Scientist: What surface does this nanobody cover on its target, a PaaI family thioesterase from Burkholderiales? Here are the sequences, each numbered sequentially rather than by an antibody scheme.

Target: MSTTHAFADHIGLRIVESRPGHSICTVTIAAHHLNPHGVVHGAVLFALADTGMGAAVYPQLRPDQSCTTISAQIGYLAAARAGELRCETSVVRLGRTVAHLESRVMCDGQPVATASGQYAITARPPP

Starting nanobody: EVQLQASGGGFVQPGGSLRLSCAASGATSSTGTMGWFRQAPGKEREFVSAIYMGDVELHYYADSVKGRFTISRDNSKNTVYLQMNSLRAEDTATYYCAWVELDLGFKWTYYWGQGTQVTVSS

Folding the sequences together gives this model.
Amino acid sequence: MSTTHAFADHIGLRIVESRPGHSICTVTIAAHHLNPHGVVHGAVLFALADTGMGAAVYPQLRPDQSCTTISAQIGYLAAARAGELRCETSVVRLGRTVAHLESRVMCDGQPVATASGQYAITARPPP
Amino acid sequence: EVQLQASGGGFVQPGGSLRLSCAASGATSSTGTMGWFRQAPGKEREFVSAIYMGDVELHYYADSVKGRFTISRDNSKNTVYLQMNSLRAEDTATYYCAWVELDLGFKWTYYWGQGTQVTVSS
Repeated sequence: MSTTHAFADHIGLRIVESRPGHSICTVTIAAHHLNPHGVVHGAVLFALADTGMGAAVYPQLRPDQSCTTISAQIGYLAAARAGELRCETSVVRLGRTVAHLESRVMCDGQPVATASGQYAITARPPP
Repeated sequence: EVQLQASGGGFVQPGGSLRLSCAASGATSSTGTMGWFRQAPGKEREFVSAIYMGDVELHYYADSVKGRFTISRDNSKNTVYLQMNSLRAEDTATYYCAWVELDLGFKWTYYWGQGTQVTVSS
């Protein structure tokens, strides 16, 4: 159980790596991830990408900065039904006020989604 | 829990130099960043400089200190150093060292050291 990211805990999303400009997130597919056709719900794939983008960009920010999503887009490439979903995210560009990120979601080595996102970088005074 | 010991403050004339150091204990080093913040009387605490303590070279400076201050680290001692050159009266403040961690919800947690006073005055 995590006290800091309840949604990720609920769907079994794990952040395996989070470092400046790069992240790896995983979900082991279970029945509650599947849509009525027995395929991983697109929302699970988006959650991997969205969380992965946060996990890649935040470690690269100044400690007095935060970010907020401007936009994110995901393209679904193939159905996934079982196994491990692995999302790898990279910061493509970190500008002064905007960051661009890209994610790729694999299922047991096969691509199932790609995503891109733009994030606004804002100041956050330390407490 | 992370604890921080900062030292090196003092009184200096404009144009002078000081070197601050800060050692962290009890920290996990995998995703932490160490940094310096400062607070002048009546002002908000502001960012000065920070360095990522992992294997990747990543450091930051506030615009007001670029070219004058240099941050460095010794990971074997979990220690960060701030070399402050060409000091100005506006640099007068209490300087706080911090260990900063990012939790799984992308929330920054700051562990603050005791401040060290830097006074730049003729």

Colleague: It covers a helix running through target residues T51 to Q60, the following loop around P63, a neighboring stretch from I15 to P20, and the proline-rich tail. The binder's CDR3 lies along the helix and reaches the loop and tail, CDR2 sits by target P20, and framework aromatics meet the loop and tail. All structures and effects here come from computational prediction, with no experimental confirmation.

Scientist: What does T31E in CDR1 do?

Colleague: It is predicted to be tolerated, with no real shift. Neither threonine nor glutamate keeps a steady contact with the target, so the new charge apparently has nothing to act on. The starting design remains the incumbent, the best so far.

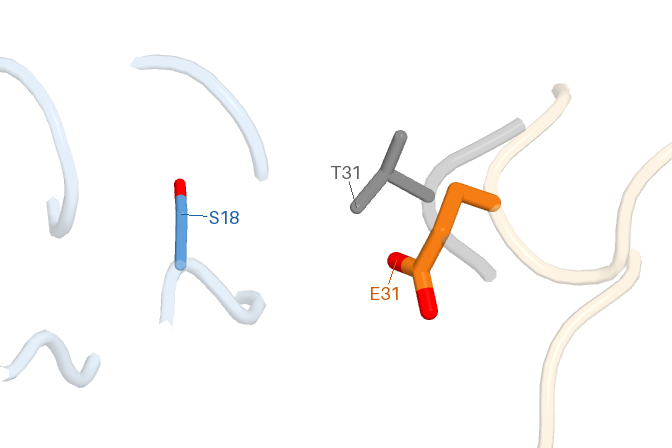
Binder change T31E near target S18, with the old side chain gray, the new one orange and target residues blue. Here and below, any dashes link polar atoms that lie close in one sampled model; the discussion ignores those that don't recur across predictions.

Scientist: And W108D in CDR3?

Colleague: Predicted binding is weaker, so the change is dropped. Tryptophan hydrogen-bonds to the backbone of target Q65. Aspartate instead forms a salt bridge with target R124 and a hydrogen bond with target Y58. Meanwhile, binder V100 loses target P63, and binder F106 loses G54 and A55 on the helix. The new polar contacts seem not to repay the lost backbone bond and packing.

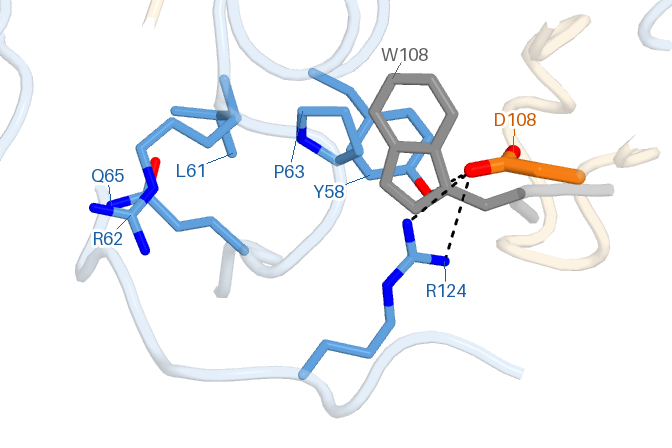
Binder change W108D with target Y58, P63, Q65 and R124.

Scientist: What about A50F+L104Q, in CDR2 and CDR3?

Colleague: The pair is predicted to be neutral, and the incumbent stays. Phenylalanine rests against target P63 as alanine does, but binder F47 loses its contact with that proline. Glutamine only grazes target H5 and I15, whereas leucine sits against I15. The individual effects can't be separated.

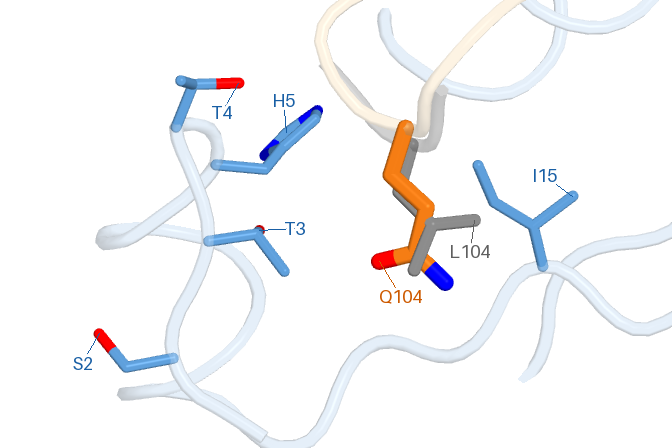
Binder change L104Q with target H5 and I15.

Scientist: How does D103T in CDR3 fare?

Colleague: Predicted binding is essentially unchanged, so aspartate stays. Neither side chain engages the target consistently, which probably explains why removing the charge matters little.

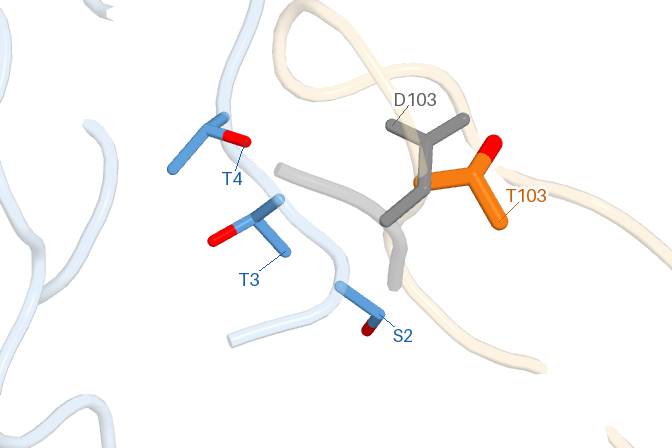
Binder change D103T near target S2, T3 and T4.

Scientist: What happens with L58F in CDR2?

Colleague: This change is predicted to be advantageous, and the variant becomes the incumbent. Both side chains lie against target P20 and Q60, but with phenylalanine, binder Y52 and V56 also reach target R19. Binder Y60 shifts its hydrogen bond from the backbone of target Q60 to that of P59. Flat aromatic rings pair well with proline, and this one may settle CDR2 more snugly.

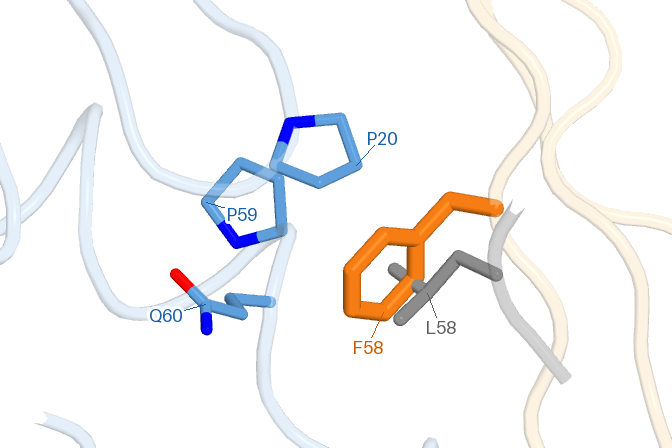
Binder change L58F with target P20, P59 and Q60.

Scientist: And L104H+Y110W, both in CDR3?

Colleague: Together they make predicted binding stronger, and both are carried forward. In the incumbent, leucine contacts target T3, while histidine lies against I15. Tryptophan gives up tyrosine's hydrogen bond to the target P63 backbone, but spreads its larger ring across P63, P126 and P127. Binder W108 also loses its bond to target Q65. Better packing may outweigh those losses, though neither change can be credited alone.

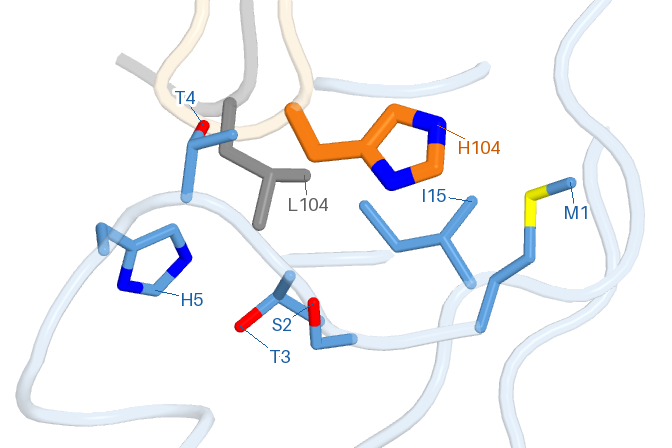
Binder change L104H with target T3, H5 and I15.

Scientist: What comes of T33V+Y52V, in CDR1 and CDR2?

Colleague: The combination is predicted to be severely damaging, and it is discarded. Binder position 33 only brushes target P63 either way. Y52, however, hydrogen-bonds to the backbone of target S18 and leans on R19 and P20, whereas valine scarcely reaches P20. Binder F47 also loses target P63. Removing the tyrosine is the likelier cause, but no variant isolates it.

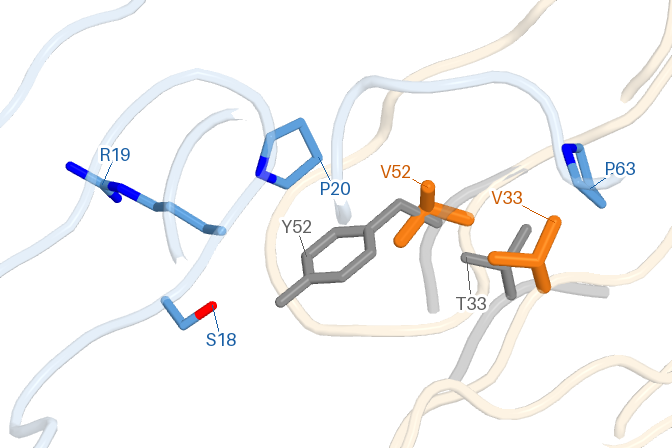
Binder changes Y52V and T33V with target S18, R19, P20 and P63.

Scientist: What about V56L in CDR2?

Colleague: It is tolerated in the predictions, without a gain, so valine stays. The contact moves from target R19 to P20, which looks like an even trade.

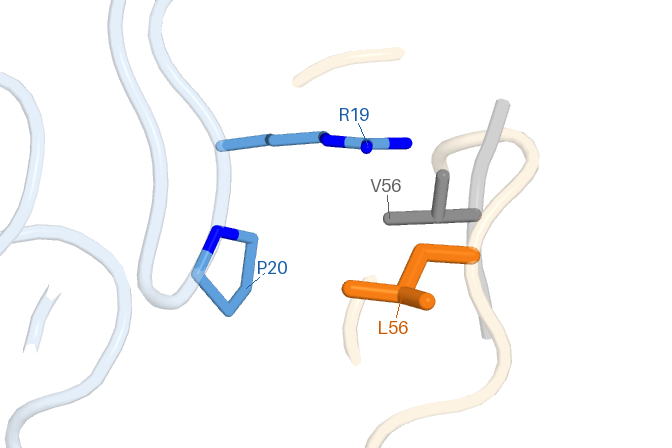
Binder change V56L with target R19 and P20.

Scientist: And G105S in CDR3?

Colleague: Predicted binding holds about level, leaving the incumbent in place. Glycine skims target H5, and serine skims T3, T4 and H5. Such glancing contact with the target's N-terminus seems to add little.

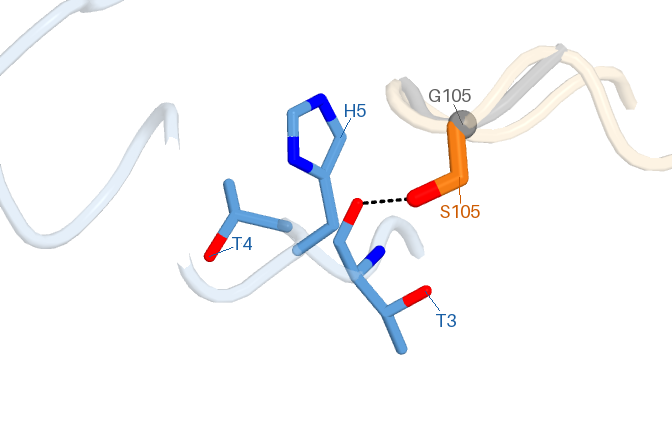
Binder change G105S with target T3, T4 and H5.

Scientist: What does F58I in CDR2 do?

Colleague: Predicted binding is much weaker, and phenylalanine is retained. Isoleucine keeps target P20 but loses Q60, and binder Y52 and V56 both lose target R19. Leucine also trails phenylalanine here, so hydrophobicity alone seems insufficient. The ring appears to span the gap from P20 to Q60 best while supporting its neighbors.

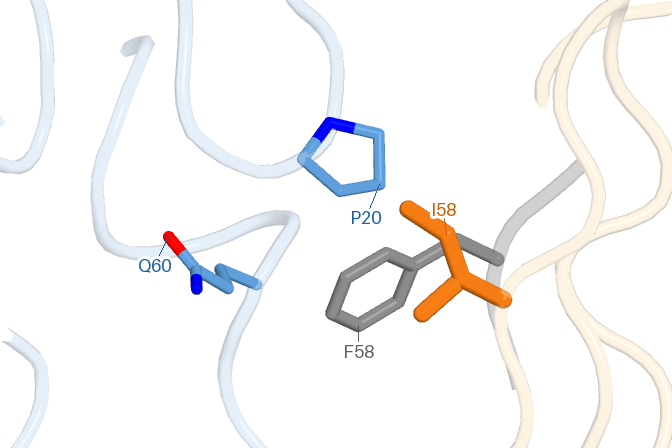
Binder change F58I with target P20 and Q60.

Scientist: How about W108R in CDR3?

Colleague: The predictions make it advantageous, so this variant is the new incumbent. Tryptophan, by this stage, rests on target R124. Arginine instead lies against target P63 and hydrogen-bonds to the backbone of P63 and Q65. In the framework, binder F37 gains target D64, and R45 bonds to the backbone of target P126 and P127. A long hydrogen-bond donor plausibly suits the backbone carbonyls here, which aspartate's short, charged side chain cannot satisfy.

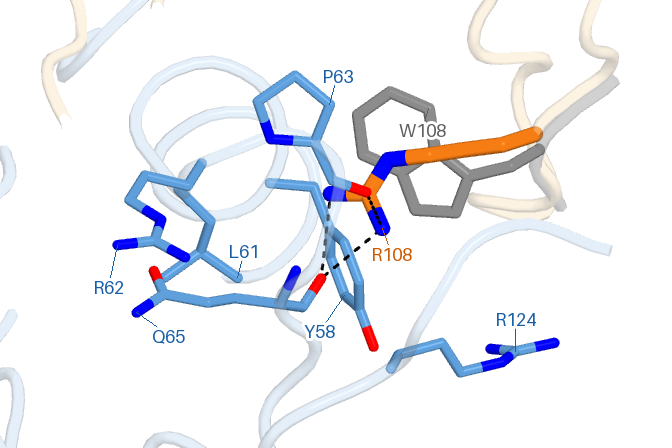
Binder change W108R with target P63, Q65 and R124.

Scientist: And R108I at the same position?

Colleague: That is predicted to be damaging, so arginine stays. Isoleucine contacts target R124, but its side chain cannot hydrogen-bond to the loop. Binder R45 loses its bonds to the tail and F37 loses target D64, despite some new packing against the tail prolines. This supports the inference that the position benefits from a donor able to reach the backbone.

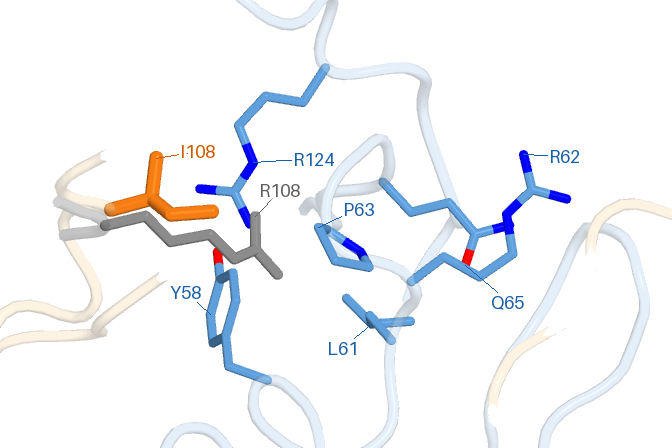
Binder change R108I with target P63, Q65 and R124.

Scientist: What happens with W110Y in CDR3?

Colleague: Restoring tyrosine is predicted to be tolerated, with no clear difference, and tryptophan remains. Tyrosine keeps target P126 and P127 and replaces packing against P63 with a hydrogen bond to its backbone. Binder R108 trades its P63 bond for bonds to the backbone of target Y58 and R62, while F37 and R45 lose some contact. Either ring serves in this background, so the earlier paired gain can't simply be assigned to tryptophan.

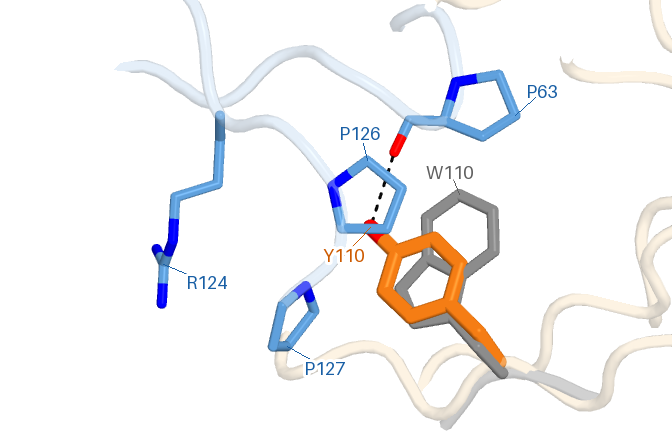
Binder change W110Y with target P63, P126 and P127.

Scientist: What about V56W in CDR2?

Colleague: There is little difference in predicted binding, and it isn't carried forward. Tryptophan covers both target R19 and P20, where valine meets only R19. The contacts don't explain why that extra coverage brings no gain.

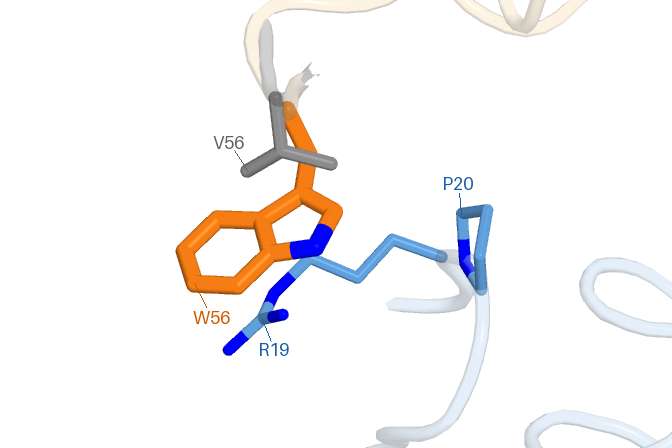
Binder change V56W with target R19 and P20.

Scientist: And W110L in CDR3?

Colleague: It is predicted to be heavily damaging, so the incumbent stands. Leucine contacts target R124 instead of P63, P126 and P127. Binder R45 loses its bonds to the tail and F47 loses target D64, although T33 and F37 pick up P63. Since tyrosine and tryptophan both serve, the position seems to need an aromatic ring linking the loop and tail.

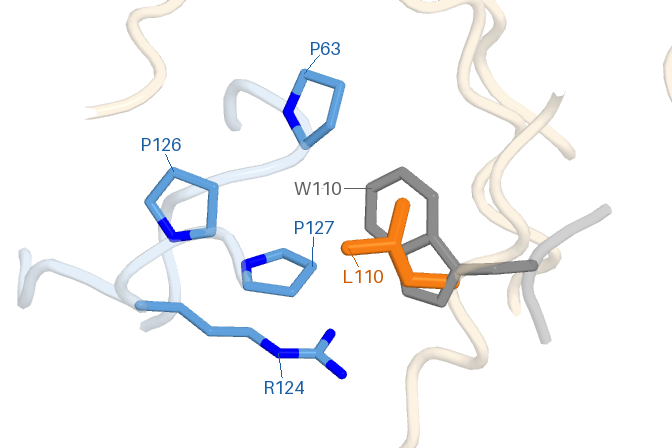
Binder change W110L with target P63, R124, P126 and P127.

Scientist: Which design comes out best overall?

Colleague: The one carrying L58F+L104H+W108R+Y110W. Its predicted binding is far stronger than the starting design's, and its interface is modelled with confidence.

Final nanobody: EVQLQASGGGFVQPGGSLRLSCAASGATSSTGTMGWFRQAPGKEREFVSAIYMGDVEFHYYADSVKGRFTISRDNSKNTVYLQMNSLRAEDTATYYCAWVELDHGFKRTWYWGQGTQVTVSS

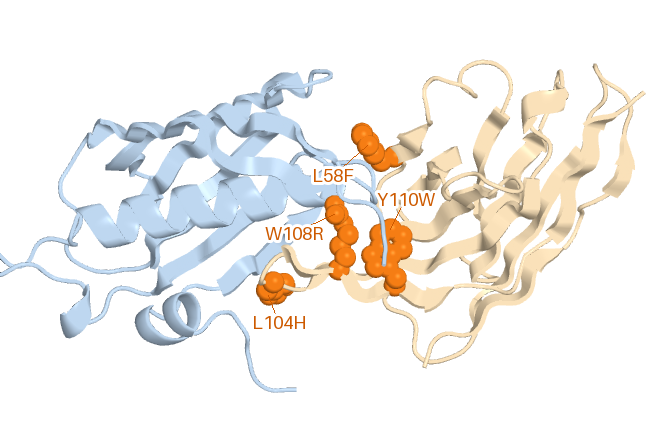
The final complex, with the target pale blue, the binder pale orange and side chains that differ from the start as orange spheres.

Scientist: So what does this target want from a binder?

Colleague: The predictions favor aromatic rings against its prolines and hydrogen-bond donors against its backbone. That means phenylalanine at binder 58, spanning target P20 and Q60; tryptophan or tyrosine at 110, linking P63 to the tail; and arginine at 108, bonding to the backbone around P63 and Q65. Binder Y52, beside target R19 and P20, is probably worth keeping too.

Binder L102 and F106 cover the helix, and framework F37, R45, F47, Y60 and W112 engage the loop and tail, though no variant tests them. Binder positions 31, 56, 103 and 105 accept the changes tried without benefit, and the contribution of H104 is unresolved. The predictions argue against aliphatic replacements for the rings at 58 and 110, and against aspartate or isoleucine at 108, even where a salt bridge is on offer.